# Designing a minibinder against ZapC

A loop glutamate stands out on the bacterial cell division protein ZapC: in the starting model, it meets two separate stretches of a 63-residue minibinder.

Target sequence: MKMAFRPTDSWRWYFDNEYDSLMLEISSEMLFRCNYASKILIPDVFDEFSFSVDDATAYYQFYNSCQSLVLTDSQKIELSINAIVAANFLKPQMPKSWYFSQQPMFFQPKVADVVSVNMQETGQKVCLLVVEAGENASLCIIAQPTFIAMNKTFYFSEAIKVMNDRLALVNSLAKTENSAVSENEQLALKAIS

Starting binder: MKKKEFSDETVETLGELVRDEYPDISDEELEKFKKAAKKLNEKAPPFGKRDIVELYEEFKKSQ

Here is the predicted structure of the unmutated complex.
Amino acid sequence: MKMAFRPTDSWRWYFDNEYDSLMLEISSEMLFRCNYASKILIPDVFDEFSFSVDDATAYYQFYNSCQSLVLTDSQKIELSINAIVAANFLKPQMPKSWYFSQQPMFFQPKVADVVSVNMQETGQKVCLLVVEAGENASLCIIAQPTFIAMNKTFYFSEAIKVMNDRLALVNSLAKTENSAVSENEQLALKAIS
Amino acid sequence: MKKKEFSDETVETLGELVRDEYPDISDEELEKFKKAAKKLNEKAPPFGKRDIVELYEEFKKSQ
């Protein structure tokens, strides 16, 4: 992880009226614009507030889970910041299970799991990151580049609540994952160095 | 008075973000971008993928 993207006590959330977006200020010169429309954010985001110790803990947890994904380091950082926002600052979301096929085996998702769903019509596999794990449904964010399916655009980091019986575990953490994902992760890391 | 230039650290970080989105960029083109980026206005542009792509494409139009 680049030094500029390691949390400090100067990191702060604020809402920017010009961008109509929740922002994360990491320095006086570096801003991150969160991906979520202001209308789906809880009212608390319209006040300026600190990037908490809990935010930093979640940030590293999500970033470590993202290491299994075929994304650039910049995209992993972006996904991890958006994951914090989706976990803590979104209004309640309705499940959207009609896009996805039921999986043959059930598991109980955990926060920061990397999971997949299969698009019902095409069978296309879509990677998601779990940001909030419920008993029957989980809030996830799209953990792959923006794509189009069923005449609908699905955006990178877009939040979607999915019934747990649609999810397949891809990688829980680097140390307990299935082998196929580890091979792709190693190749991506080798290319960066 | 308003700040007219970004720090070298910020410019290096913006360059790294551009290289992540444009892995085939030449070192010469990246240095041109960094030189231009140092003179951006007082408000830092955001650094998400969408925003970095916009920043770099705007730079390319100005060349």
């Amino acid at each position: 992880m680049k030094m500029a993207f390691r949390p400090t006590d100067s990191w702060r959330w604020y809402f920017d009226n010009e961008y109509d977006s929740l922002m994360l200020e990491i320095s006086s010169e570096m801003l991150f614009r969160c991906n979520y429309a202001s209308k789906i954010l809880i009212p608390d985001v319209f006040d300026e507030f600190s990037f908490s110790v809990d935010d930093a803990t979640a940030y590293y947890q999500f970033y470590n889970s993202c290491q299994s994904l075929v994304l650039t380091d910049s995209q992993k950082i972006e996904l991890s910041i958006n994951a914090i926002v989706a976990a803590n600052f979104l209004k309640p979301q309705m499940p959207k299970s009609w896009y996805f096929s039921q999986q043959p085996m059930f598991f109980q998702p955990k926060v920061a799991d990397v999971v997949s769903v299969n698009m019902q019509e095409t069978g296309q596999k879509v990677c998601l990151l779990v940001v909030e794990a419920g008993e029957n449904a989980s809030l996830c964010i799209i953990a792959q580049p923006t794509f189009i399916a069923m005449n609908k655009t699905f955006y990178f980091s877009e939040a979607i609540k999915v019934m747990n019986d649609r999810l397949a575990l891809v990688n829980s953490l680097a140390k307990t994952e299935n082998s196929a994902v580890s091979e792709n992760e190693q190749l991506a890391l080798k290319a960066i160095s | 008075m308003k700040k007219k230039e970004f720090s070298d650290e910020t410019v290096e970080t913006l360059g790294e973000l551009v290289r992540d989105e444009y892995p085939d960029i030449s070192d010469e083109e990246l240095e041109k971008f960094k030189k231009a980026a140092k003179k951006l206005n007082e408000k830092a542009p955001p650094f998400g993928k969408r925003d970095i792509v916009e920043l770099y494409e705007e730079f390319k139009k100005s060349q």

That glutamate, target E29, forms hydrogen bonds with binder S7 and T10. Nearby, binder F47 rests in a hydrophobic patch of target F5, I26, M30, L31 and F32, its backbone paired with that of L31.

All interfaces here are generated by a model, and all binding effects are predicted rather than measured. Each candidate is compared with its parent, the best design so far. Mutations always refer to the binder.

## E to D at position 16, E to L at position 21

This candidate is predicted to be a much weaker binder than its parent. The shorter D16 trades target K2 for M1, while position 21 stays peripheral. Binder L17 also loses target F5, which may loosen the first helix.

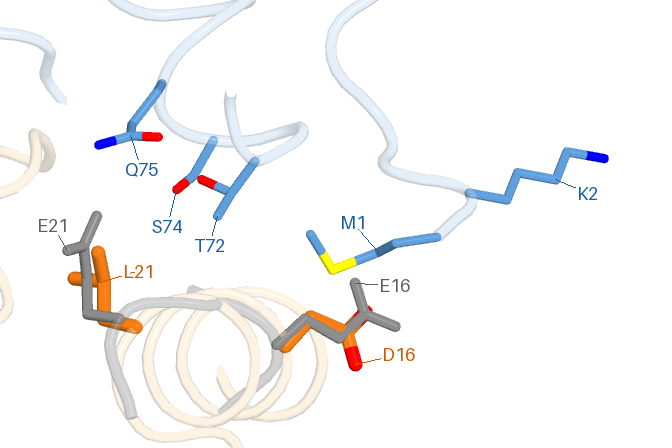
Positions 16 (E to D) and 21 (E to L), with old side chains gray, new ones orange, and target M1, K2, T72, S74 and Q75 blue. Each close-up shows one of several predicted models, with close polar atoms joined by dashes; only those that persist from model to model count as bonds in the text.

## A to I at position 44, D to P at position 51

In predicted binding, this pair is a large step backward. In the parent, A44 touches target E29 and D51 forms a salt bridge with target R33. The candidate cannot be placed reliably, but proline removes the charge and may distort the third helix.

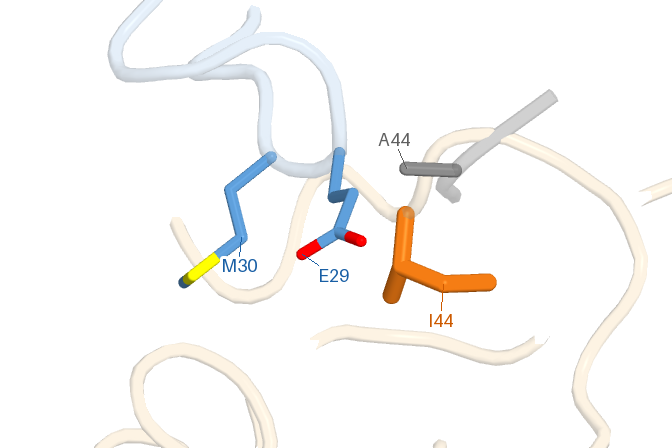
A to I at position 44, beside target E29 and M30.

## E to D at position 21, F to A at position 47

Given these mutations, the model expects greatly diminished binding, and it finds no dependable arrangement. Binder E21 only grazes the target, so the likelier cause is removal of the F47 ring from the hydrophobic patch.

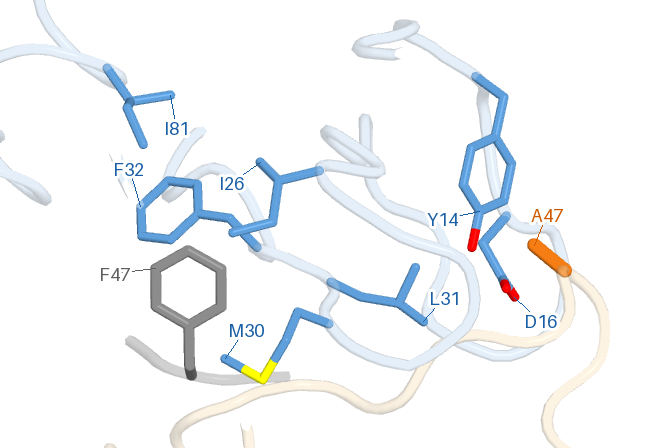
F to A at position 47, overlaid on the parent's pose, with target I26, M30, L31, F32 and I81.

## A to S at position 44, P to I at position 46

This form is predicted to perform better and becomes the parent. S44 adds a hydrogen bond to the backbone of target E29. I46 keeps proline's contacts with target Y19, M23 and R33 and also reaches L31 and F32. Between them, binder P45 gains a backbone hydrogen bond with target L31, suggesting that the whole loop sits more snugly.

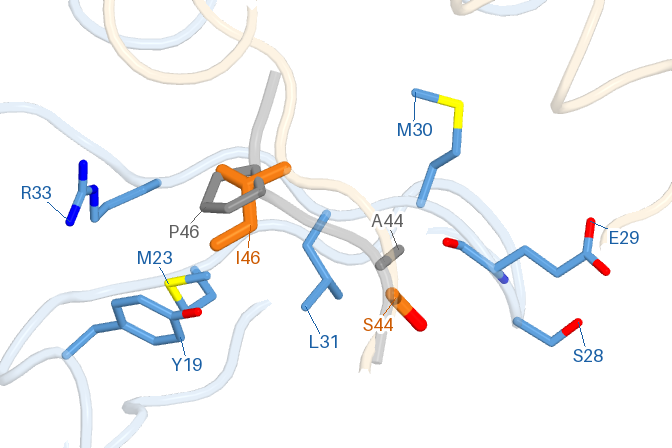
A to S at position 44 and P to I at position 46, near target Y19, M23, E29 and L31.

## P to V at position 45, I to H at position 46

Per the model, this pair probably enhances recognition, and it is carried forward. V45 makes backbone hydrogen bonds with target E29 as well as L31, plausibly because valine has the amide hydrogen that proline lacks. H46 retains target Y19, M23 and L31 but releases F32 and R33. Neither mutation's contribution is isolated.

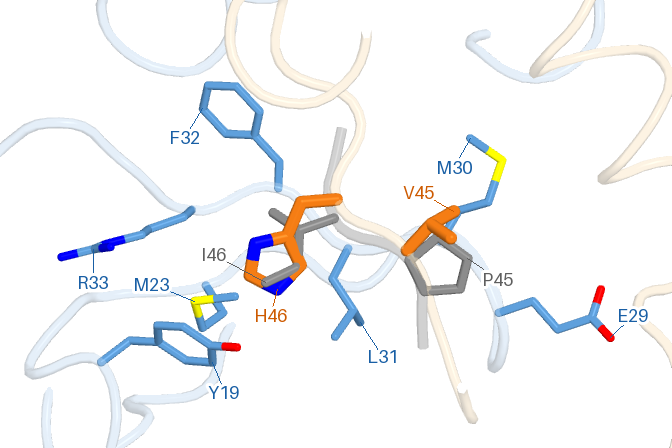
P to V at position 45 and I to H at position 46, near target Y19, M23, E29 and L31.

## E to A at position 16, F to G at position 47

This variant is computed to be a far weaker binder. A16 loses target K2, G47 merely skims the surface, and the binder shifts. Glycine leaves the hydrophobic patch uncovered and loses the backbone bond to target L31, which probably explains much of the drop.

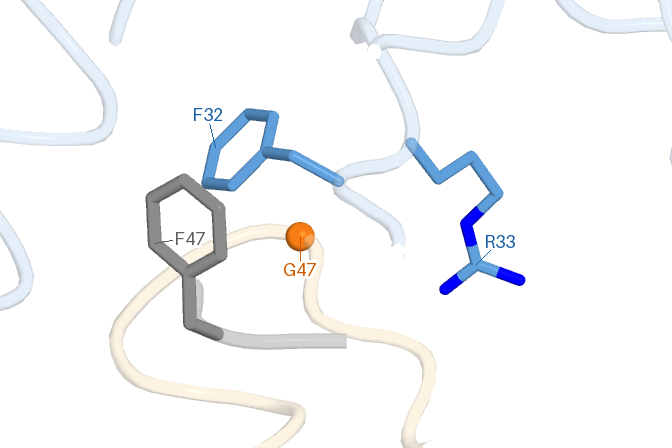
F to G at position 47, with the parent overlaid on the new pose, beside target F32 and R33.

## E to D at position 16, S to L at position 44

In modelled binding, this candidate is a step backward. D16 still touches target K2, and L44 still touches target E29 and L31, so direct contacts explain little. Indirect losses may matter: binder L17 leaves target K2, and binder H46 leaves target M23.

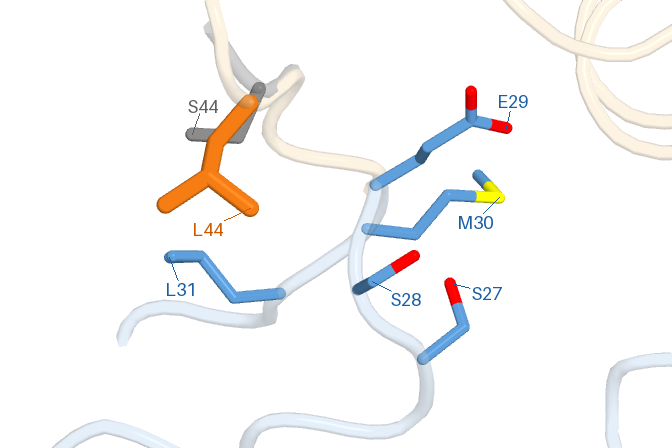
S to L at position 44, beside target E29, M30 and L31.

## S to Y at position 7, T to F at position 13

The model expects sharply diminished binding and yields no trustworthy complex. In the parent, S7 hydrogen-bonds to target E29, and T13 nestles against target A4, F5 and M30. Aromatic rings may be too bulky for one or both sites.

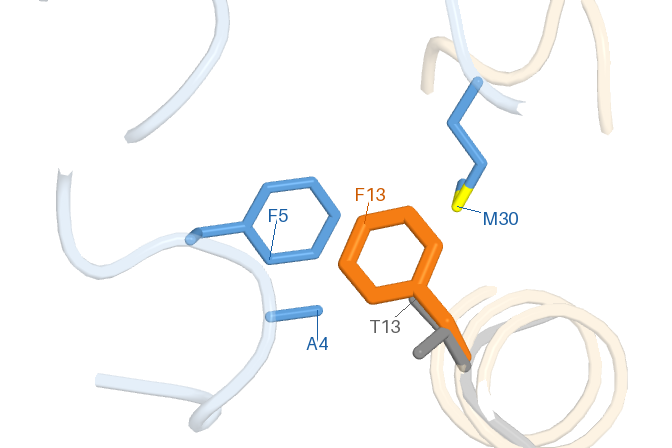
T to F at position 13, overlaid on the parent's pose, with target A4, F5 and M30.

## L to Q at position 17, H to I at position 46, K to Q at position 49

This form is predicted to perform on a par with the parent, which is retained. Q17 gives up target K2 and F5, I46 swaps target M23 for F32, and Q49 loses target Q75 while keeping its backbone bond to E78. A new salt bridge between binder E16 and target K2 may help compensate.

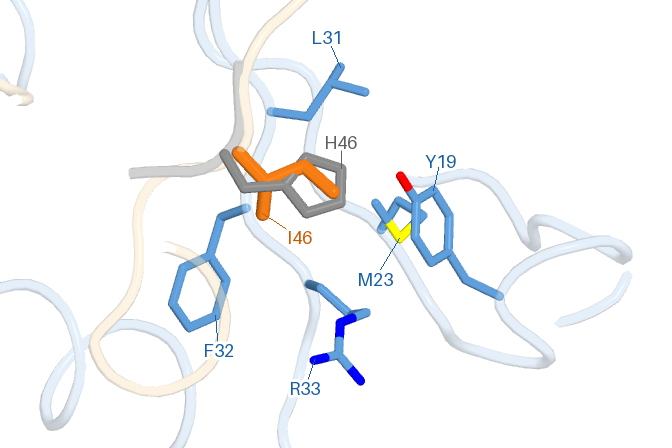
H to I at position 46, among target Y19, M23, L31 and F32.

## F to R at position 6, D to Y at position 20, G to N at position 48

Per the model, these mutations probably impair recognition severely. The parent's F6 leans on target E29, its D20 forms a salt bridge with target K2, and its G48 brushes target F32 and E78. Tyrosine cannot keep that salt bridge, but with the candidate's placement uncertain, the cause remains open.

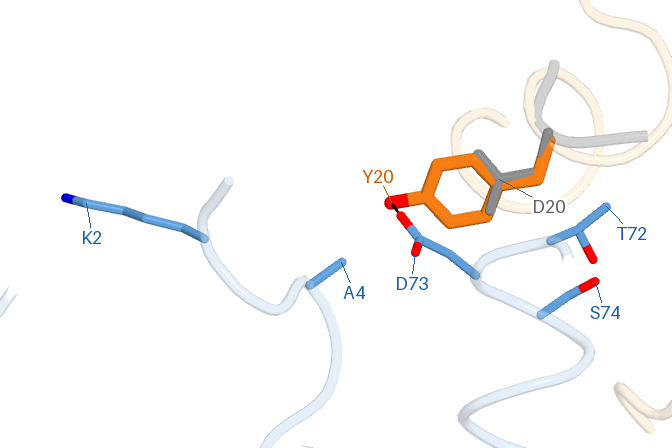
D to Y at position 20, near target K2, T72, D73 and S74.

## E to L at position 21, F to L at position 47, K to Q at position 49

This candidate is a stronger predicted binder and becomes the parent. L21 gives up hydrogen bonds to target T72 and S74. L47 covers less of the patch but keeps target F5, M30 and the backbone bond to L31. Q49 adds a hydrogen bond to target Q75, binder E9 reaches target M30, and binder D51 regains its salt bridge with target R33. Together, these gains apparently outweigh the losses.

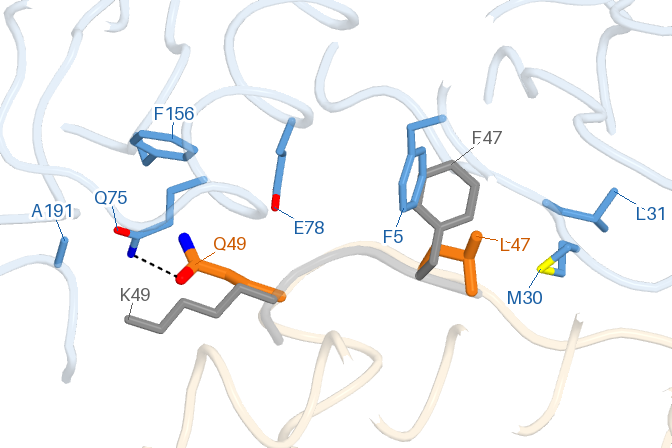
F to L at position 47 and K to Q at position 49, with target F5, M30, L31, Q75 and E78.

## F to N at position 6, L to Y at position 17

In computed binding, this pair is a major setback. N6 hardly reaches target E29, and binder S7 loses a hydrogen bond to it. Y17 keeps target F5 but exchanges K2 for F32 and S74. The looser grip on target E29 may cost more than the new ring provides.

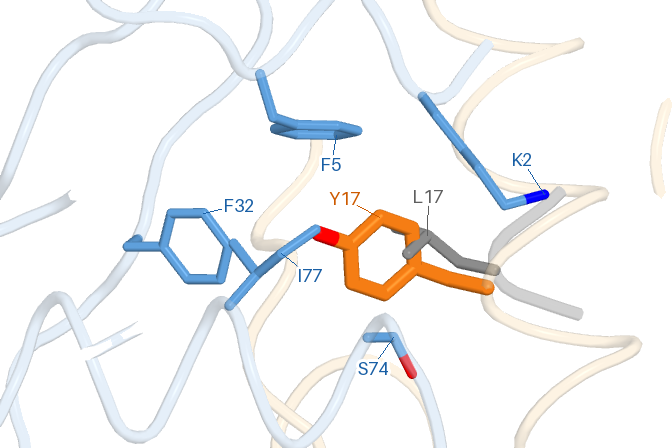
L to Y at position 17, near target K2, F5, F32 and S74.

## F to H at position 6, L to F at position 47

Given this pair, the model expects diminished binding. H6 hydrogen-bonds to target E29, and F47 again covers the wider patch. However, binder E9 and T13 lose target M30 and A4 respectively, and binder D20 loses its salt bridge. Weaker engagement of the first helix may offset the broader coverage.

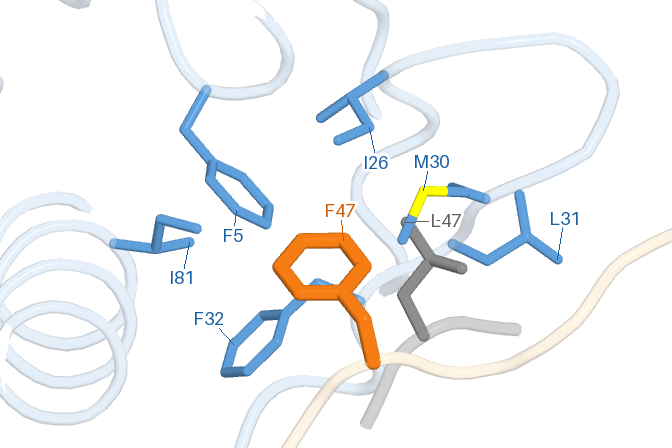
L to F at position 47, among target F5, I26, M30, L31, F32 and I81.

## E to M at position 9, T to D at position 10, E to Y at position 16

This form is predicted to perform far worse than the parent. M9 leaves target M30, and Y16 moves from target K2 to A4 and D73. D10 hydrogen-bonds to target S27 instead of E29, which also loses its bonds to binder S7. Repulsion between the new aspartate and target E29 is a plausible contributor.

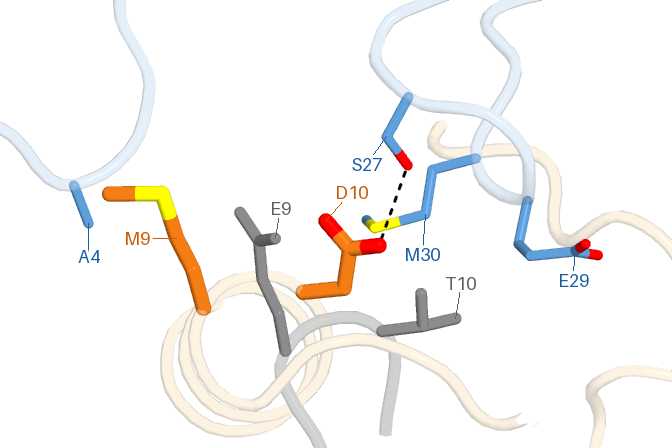
E to M at position 9 and T to D at position 10, near target S27, E29 and M30.

## L to I at position 47, Q to F at position 49

Per the model, this pair probably impairs recognition. I47 keeps leucine's contacts. F49 lies against target Q75, E78 and F156 but cannot supply glutamine's side-chain hydrogen bond to Q75. That loss, along with contacts lost by binder E9, T13 and E16, may explain the decline.

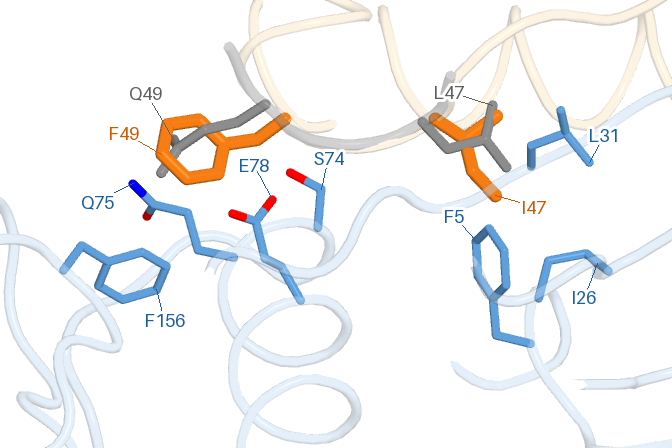
L to I at position 47 and Q to F at position 49, with target F5, L31, Q75, E78 and F156.

## The resulting design

The best design carries L21, S44, V45, H46, L47 and Q49, and its predicted binding is far better than the starting binder's.

Final sequence: MKKKEFSDETVETLGELVRDLYPDISDEELEKFKKAAKKLNEKSVHLGQRDIVELYEEFKKSQ

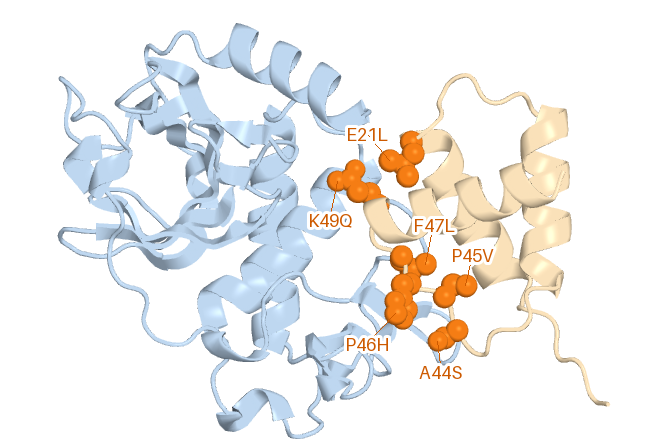
The final complex, with ZapC pale blue, the binder pale orange, and side chains that differ from the start as orange spheres.

## What ZapC wants from a binder

The predictions favor a binder loop that pairs its backbone with target E29 and L31 through positions 45 and 47. In that loop they favor a small polar residue at 44, valine at 45, histidine or isoleucine at 46, and a substantial hydrophobic side chain at 47, where leucine suffices. Just beyond, glutamine at 49 suits target Q75, and aspartate at 51 suits target R33.

Near the binder's N-terminus, they favor F6 and the small hydroxyl residues S7 and T10 around target E29, T13 and L17 against target F5, and acidic E16 and D20 near target K2.

They disfavor candidates with alanine or glycine at 47, proline at 51, aspartate at 10, bulky hydrophobic residues at 44, or aromatic rings at 7, 13, 16, 17, 20 or 49. Because every candidate combines mutations, these preferences for single positions remain inferences.